Editing a nanobody against an anti-sigma factor antagonist

Target, an anti-sigma factor antagonist from an Actinomycetes bacterium (possibly one domain of it): MNVPGTEPLSLTATRTDERTHLVTVVGDVDLATAARLAEYLDQFEDRNVVVDLSSVWFLDSSGIQALLAAHRRIERRGGVLTIRGATPIVQKVLRVTGLDQVLSLEGHD

Starting nanobody: QVQLQESGGGLVQAGGSLRLSCAVSGITFSTYVLYWYRQAPGKQRELVAIITDDGESAYADSAKGRFTISRDNTKNTVYLQMDNLKPEDTAVYYCNALYGLAKYWGQGTQVTVSS

This is the structural model for those sequences.
């Protein structure tokens, strides 16, 4: 039984070392959920954040803006936002928007 | 300046078909990713389909098998073919283009599916 919309996006975080958090994203990042992702990423003032997108099927323009905003904030503090596990369609969206040239992509180039 | 204009909406009986168009102007190359969204009364706007500049596409579960997104780069137009329409497909349909890091919205076109 699905209670209204509460599970379209799940966010969890694990500290992987003293300066790095791994944020696991499950579900789609779109107009309904992108603000929640942005707010979640705002809480990490560590230098490095790895965002695991392996369970994300859709990443729309709102999701792109959320990742870019997080990237800019983290970079101002001397950190790196890294994308892990993007599906083929998500990788294409990152590539055509040029965000693959702005963000670090783990396990690829 | 970039402008998006949806067309092709209307009233259709359940089981019928419609083809929506999103005409894109102000971008001289077909270098954008285009999304179709819809918003039913009282609900949040939801993603329906995506098409990349090279024609790769993906669909929400509610659209799979019934809807087809396509693009004609010579006309700078993206289409959403909607078949076997159901009353729950009733919504305002919007196109959204992502060009570089900027996003642009159309004004929407109403689709109404009656029983």
């Amino acid at each position: 039984m699905n209670v209204p919309g509460t599970e379209p996006l799940s966010l969890t975080a694990t500290r992987t070392d003293e300066r790095t958090h791994l944020v696991t994203v499950v579900g789609d990042v779109d107009l309904a959920t992108a603000a929640r992702l942005a707010e979640y990423l705002d809480q990490f003032e560590d230098r490095n954040v790895v965002v695991d997108l392996s369970s994300v099927w859709f990443l729309d323009s709102s999701g792109i803006q959320a990742l870019l905003a997080a990237h800019r904030r983290i970079e101002r503090r001397g950190g790196v936002l890294t994308i892990r596990g993007a599906t083929p369609i998500v990788q294409k969206v990152l590539r055509v928007t040029g965000l693959d040239q702005v963000l670090s992509l783990e396990g690829h180039d | 300046q970039v402008q998006l204009q949806e067309s092709g909406g209307g009233l259709v009986q359940a089981g019928g078909s419609l083809r929506l168009s999103c005409a894109v102007s102000g971008i001289t190359f077909s270098t954008y990713v285009l999304y179709w969204y819809r918003q039913a009364p009282g609900k949040q706007r939801e993603l329906v389909a995506i098409i990349t500049d090279d024609g790769e596409s993906a669909y929400a579960d509610s659209a799979k098998g019934r809807f087809t997104i396509s693009r004609d780069n010579t006309k700078n137009t993206v289409y959403l073919q909607m078949d076997n329409l159901k009353p729950e497909d009733t919504a305002v349909y919007y196109c959204n283009a992502l060009y570089g890091l900027a996003k642009y919205w159309g004004q929407g076109t109403q689709v109404t599916v009656s029983s």

The site combined a loop surface, including target L31 and W57 through D60, with helical stretches carrying target S61 to L68 and I89 to T97. The nanobody's framework and CDR1 met the loops, CDR2 reached target F58, K92 and V96, and CDR3 lay along the helices. Numbering is sequential along each chain, and residues belong to the nanobody unless marked as the target's.

Every structure and binding effect here was computed, and nothing was measured. Each round was compared with the template, the best design up to that point.

Round 1. Y35L with K103H came out behind in the prediction. Y35 in CDR1 had hydrogen-bonded to the backbone of target L59 and rested on target D60, while K103 in CDR3 had touched target S61 and hydrogen-bonded to target S62. Leucine cannot make tyrosine's bond, and histidine has less reach than lysine. The variant could not be placed reliably, and either edit may have been responsible.

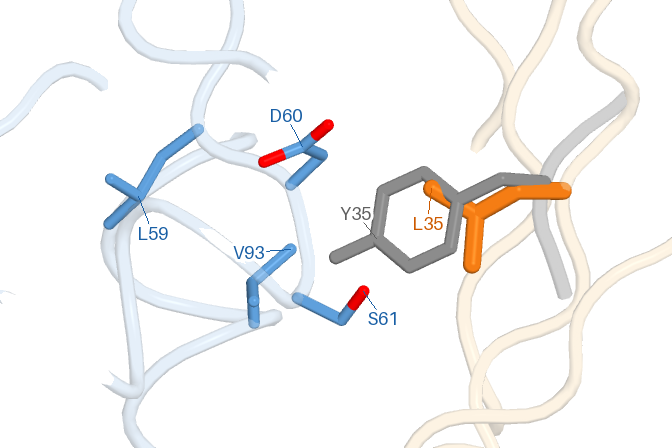
Y35L laid onto the earlier pose near target L59, D60 and S61, with the old side chain gray, the new one orange and target residues blue. In every panel, a dashed line is a polar contact in that particular model; the description keeps to bonds found in a majority of the models.

Round 2. G100A with L101A, both in CDR3, gave a predicted loss. G100 had grazed target T97, and L101 had leaned on target L68 while its backbone hydrogen-bonded to target Q65. The new binding position was uncertain. Alanine may have stiffened the loop at 100 or supplied too little hydrophobic surface at 101.

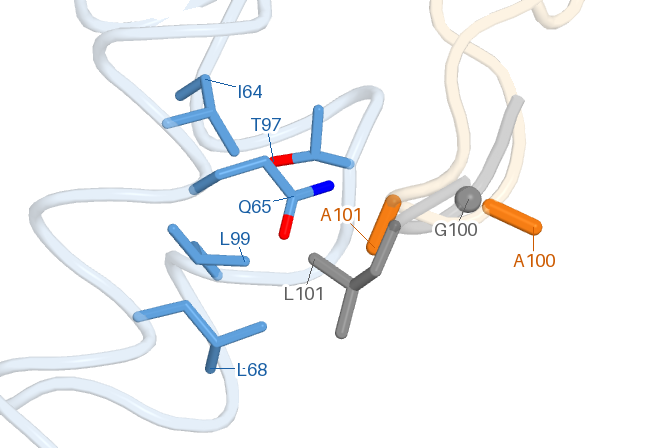
G100A and L101A near target Q65, L68 and T97.

Round 3. E56D in CDR2 raised predicted affinity and became the template. Like the glutamate, the aspartate lay against target K92 and formed a salt bridge with it. Elsewhere, Y35 gained contact with target L59, T52 met target I89, and D53 formed a salt bridge with target R95. The shorter acid probably let CDR2 settle closer while keeping its charge pairing.

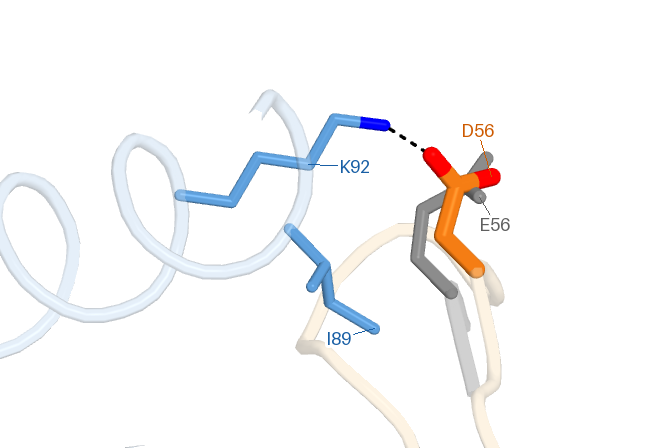
E56D beside target I89 and K92.

Round 4. With D54P and G100E, predicted affinity fell sharply. D54 in CDR2 had also been salt-bridged to target K92, and G100 had skimmed target V96 and T97. No dependable complex emerged. Proline removed a partner for the lysine and glutamate put charge near a largely nonpolar patch, both plausible costs.

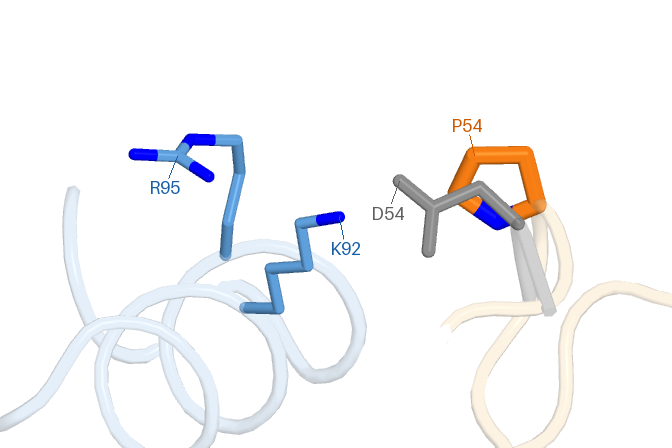
D54P near target K92 and R95.

Round 5. L98S with L101V weakened the modelled interaction. L98 in CDR3 had nestled against target S61 and T97, and L101 had engaged target Q65 and L68. The variant's placement was unresolved, but both edits shrank hydrophobic side chains facing the helices, which may have left CDR3 poorly supported.

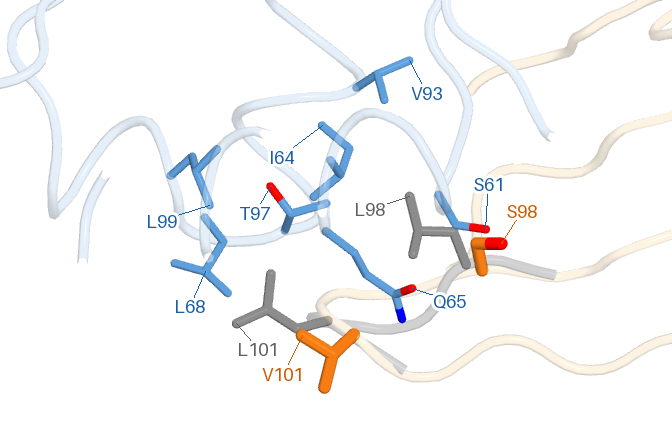
L98S and L101V among target S61, I64, Q65, L68 and T97.

Round 6. D56F produced a large predicted loss. The aspartate's salt bridge to target K92 was impossible for phenylalanine, and the model found no convincing arrangement. Since both acids had paired with that lysine, this lone edit suggested that position 56 needed negative charge, less bulk, or both.

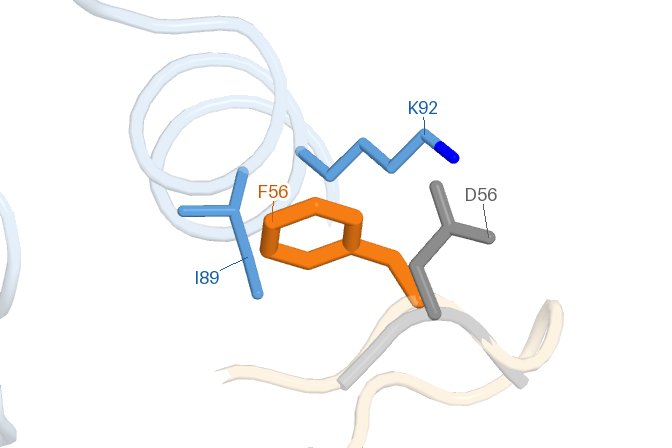
D56F laid onto the earlier pose beside target I89 and K92.

Round 7. I50L with L101V left predicted affinity about level, and the template stayed. L50 in CDR2 covered target F58 and I89 as isoleucine had. V101 kept the backbone hydrogen bond to target Q65 but no longer reached target L68. That contact therefore seemed dispensable here, casting suspicion on L98S in round 5, although it was never tested alone.

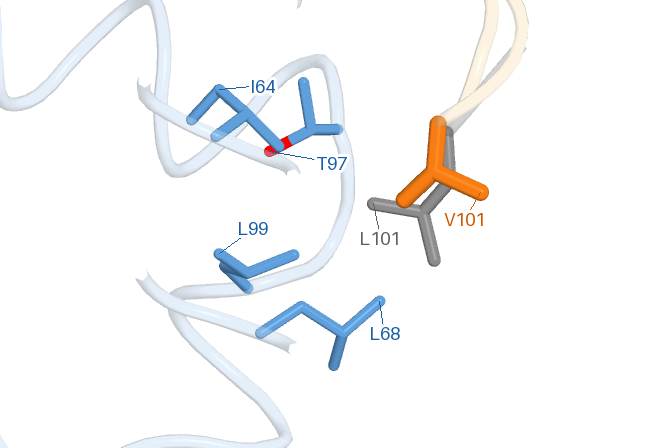
L101V near target I64, L68 and T97.

Round 8. V33W with D53V came out far behind in the prediction. V33 in CDR1 had fitted against target V93 and V96, while D53 in CDR2 had touched target V96 and paired with target R95. No trustworthy geometry resulted. Tryptophan may have crowded the target valines, and V53 could not balance the arginine's charge.

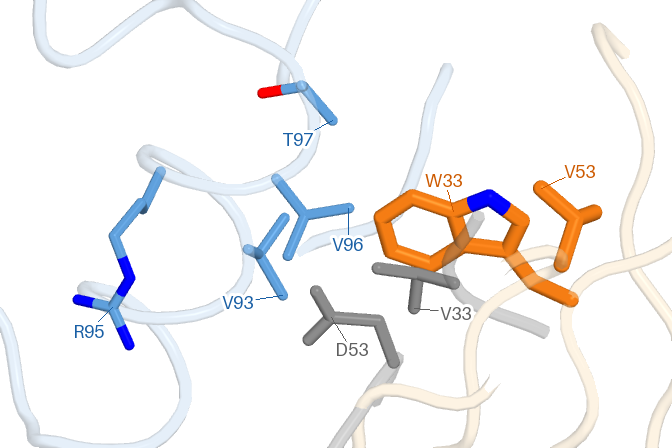
V33W and D53V beside target V93, R95 and V96.

Round 9. D54E with L101H made the modelled interaction much weaker. The old side chains had contacted target K92 and L68, respectively, and the new contacts could not be established. Glutamate kept the charge but added length, while histidine brought a polar ring toward a hydrophobic surface. Either could have disturbed the fit.

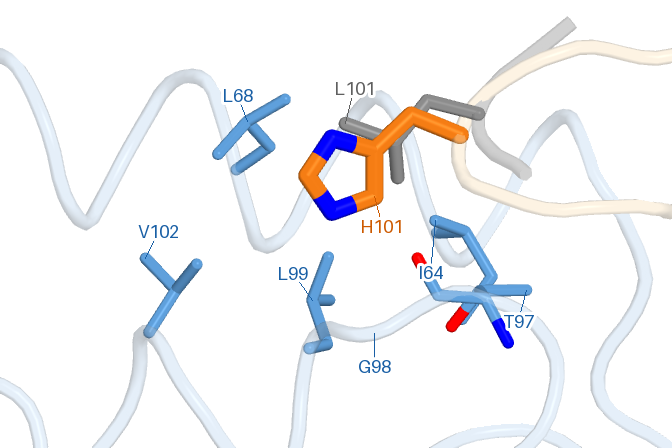
L101H near target I64, L68 and L99.

Round 10. A58N with K103D gave a predicted gain, and both entered the template. N58 in CDR2 rested on target F58, as alanine had. D103 stayed against target S61 and hydrogen-bonded to it, replacing the lysine's bond to target S62. A carboxylate is a good acceptor for a serine hydroxyl, which may have contributed. The gain came even though D56 stopped pressing against target K92 and L101 lost its bond to target Q65.

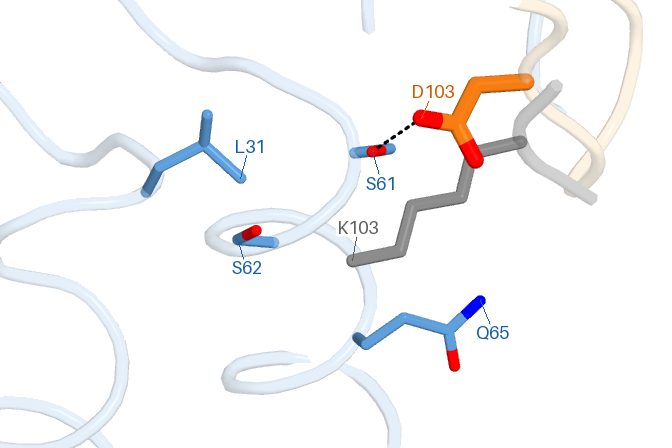
K103D near target S61, S62 and Q65.

Round 11. N58V was expected to hurt binding. Valine kept the contact with target F58 and added target I89, and L101 gained contact with target L68, but Y35 no longer lay against target L59. Extra hydrophobic contact was thus not enough. The branched side chain may have shifted the interface, or this position may have preferred a polar amide.

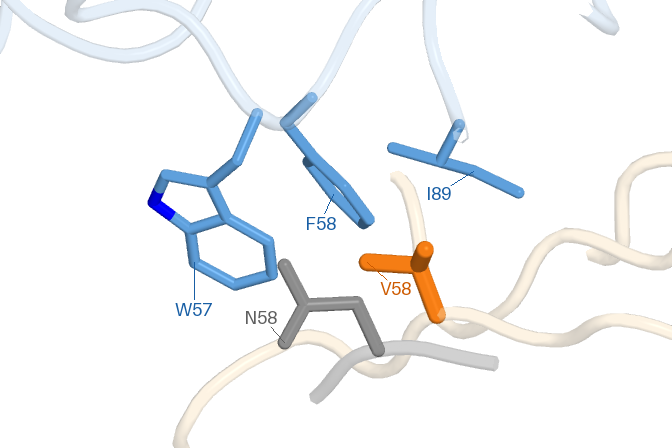
N58V beside target W57, F58 and I89.

Round 12. Predicted affinity fell with Y32H and Y35F, both in CDR1. Y32 had only brushed target V96, and histidine made no lasting contact. F35 remained on target D60 but lost both the packing against target L59 and the hydrogen bond to its backbone. The missing hydroxyl was the likelier cause, consistent with round 1, though neither round isolated it.

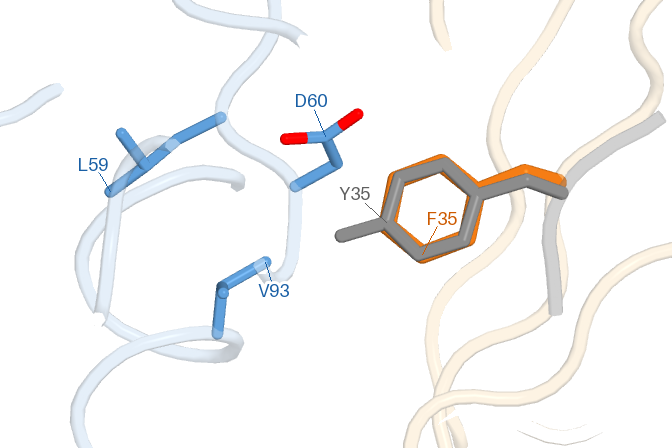
Y35F near target L59, D60 and V93.

Round 13. G100P came out behind in the prediction. Proline stayed at the fringe of target V96 and T97, like glycine, while Y35 lost its packing on target L59. Proline restricts the backbone and lacks an amide hydrogen, so it may have changed how CDR3 seated the nanobody.

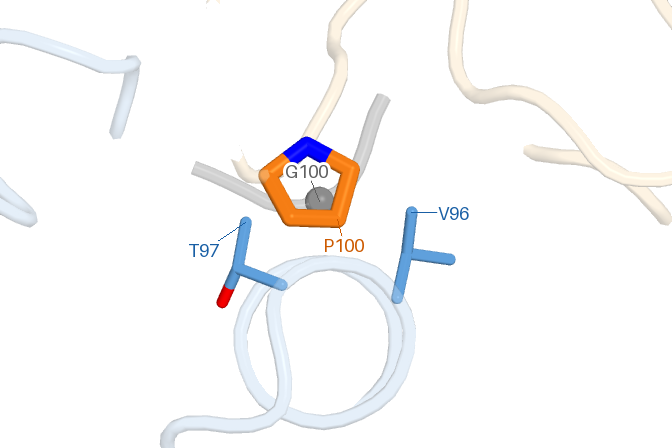
G100P beside target V96 and T97.

Round 14. D54E with G100I brought a large predicted loss. E54 kept the salt bridge to target K92 but lost the close packing, and D56 lost its own bridge to that lysine. I100 went from glycine's slight contact to a backbone hydrogen bond with the backbone of target V96. That bond apparently could not offset the disturbance around the lysine or the added bulk in CDR3.

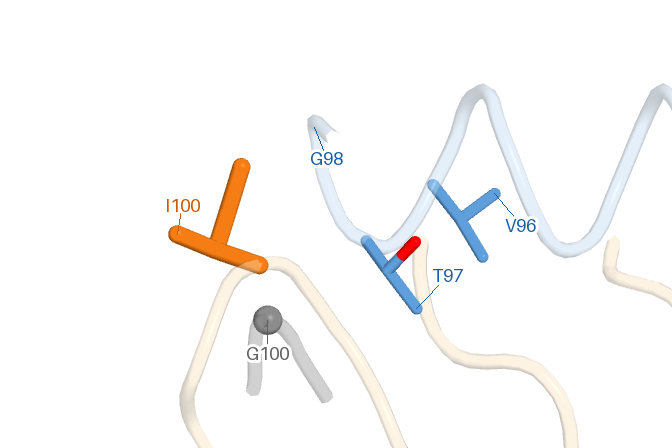
G100I near target V96, T97 and G98.

Round 15. N58F with L98H sharply weakened the modelled interaction. N58 had lain on target F58, and L98 on target S61 and T97. The variant had no well-defined position on the target. Both edits introduced rings where smaller or more flexible side chains had fitted, so crowding was a possible explanation.

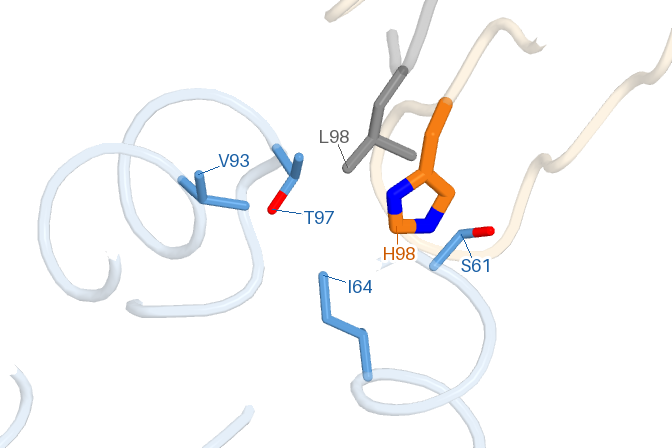
L98H among target S61, I64, V93 and T97.

Round 16. Y99G with G100S in CDR3 came out ahead in the prediction and became the template. Y99 had made no persistent target contact, whereas G99 and S100 both lightly touched target V96 and T97. D53 gained packing on target V96, and L98 on target D60. Trading an unengaged ring for glycine may have let the loop relax against the helix.

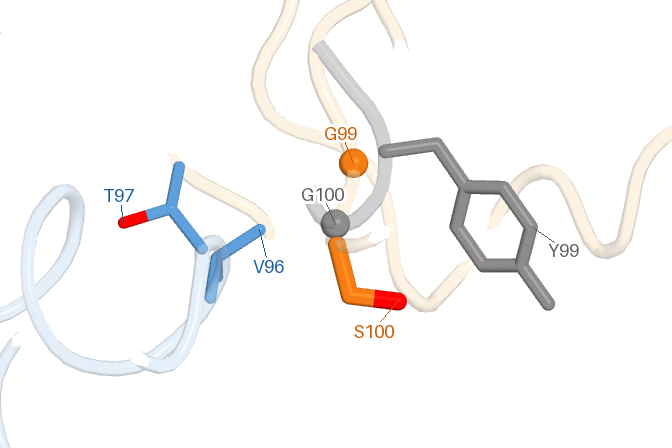
Y99G and G100S beside target V96 and T97.

Round 17. Y59I with S100G strengthened the modelled interaction, and both were carried forward. I59 in CDR2 remained as marginal to target F58 as tyrosine had been. The restored G100, now next to G99, formed a backbone hydrogen bond with the backbone of target V96, which serine had only grazed. Y37 gained packing on target D60 as L98 lost it. Adjacent glycines may have eased the new bond, but Y59I's share was unknown.

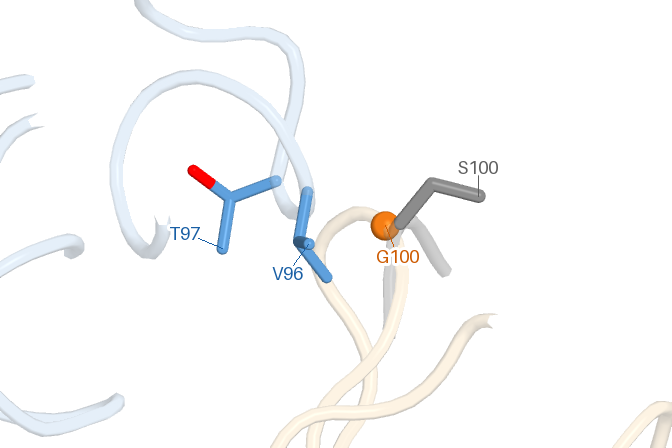
S100G beside target V96 and T97.

Round 18. D53S with S57D in CDR2 made no appreciable difference to predicted affinity, and the template stayed. S53 gave up the salt bridge to target R95 and the contact with target V96, merely brushing target K92. D57, like serine, scarcely reached target I89, and D56 lost its bridge to target K92. The contacts did not explain why these losses were tolerated.

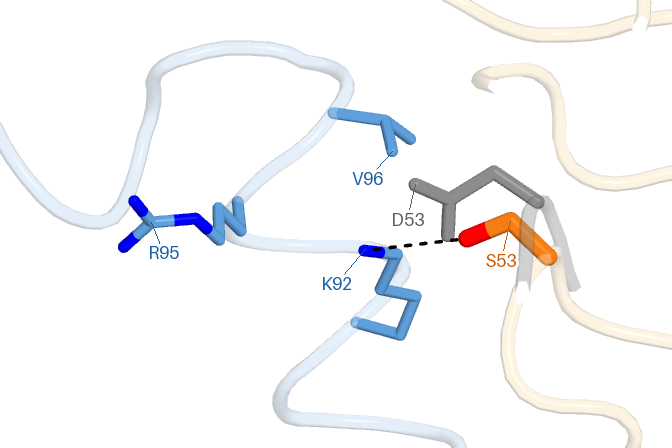
D53S near target K92, R95 and V96.

The best design was that of round 17, carrying E56D, A58N, Y59I, Y99G and K103D. It came out far ahead of the start in the prediction, with a confidently modelled interface in which N58 also hydrogen-bonded to the backbone of target W57.

Final nanobody: QVQLQESGGGLVQAGGSLRLSCAVSGITFSTYVLYWYRQAPGKQRELVAIITDDGDSNIADSAKGRFTISRDNTKNTVYLQMDNLKPEDTAVYYCNALGGLADYWGQGTQVTVSS

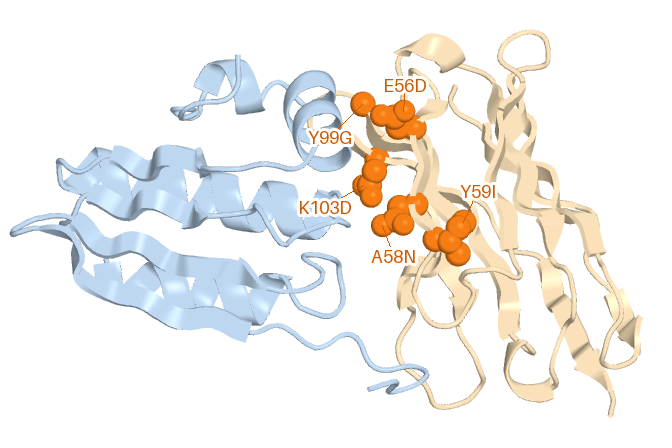
The final complex, with the target pale blue, the nanobody pale orange and side chains that differ from the start shown as orange spheres.

For this target, the predictions favor short acids at 54 and 56 around target K92, with the clearest evidence for D56. The bridge from D53 to target R95 appeared more negotiable. Along the target's loops, they favor Y35 bonding to the backbone of target L59, an aliphatic residue at 50 against target F58 and I89, and asparagine over valine at 58. Framework Y37, R45 and L47 also covered these loops but were never varied.

Against the helices, the predictions favor compact hydrophobic V33 and L98, leucine or valine at 101, flexible glycines at 99 and 100 beside target V96, and D103 next to target S61. Most of these preferences came from paired edits and remain tentative. The predictions argue against phenylalanine at 56 and proline at 100 and, less directly, against lengthening D54, removing the Y35 hydroxyl, or adding bulk at 33, 58, 98 or 100.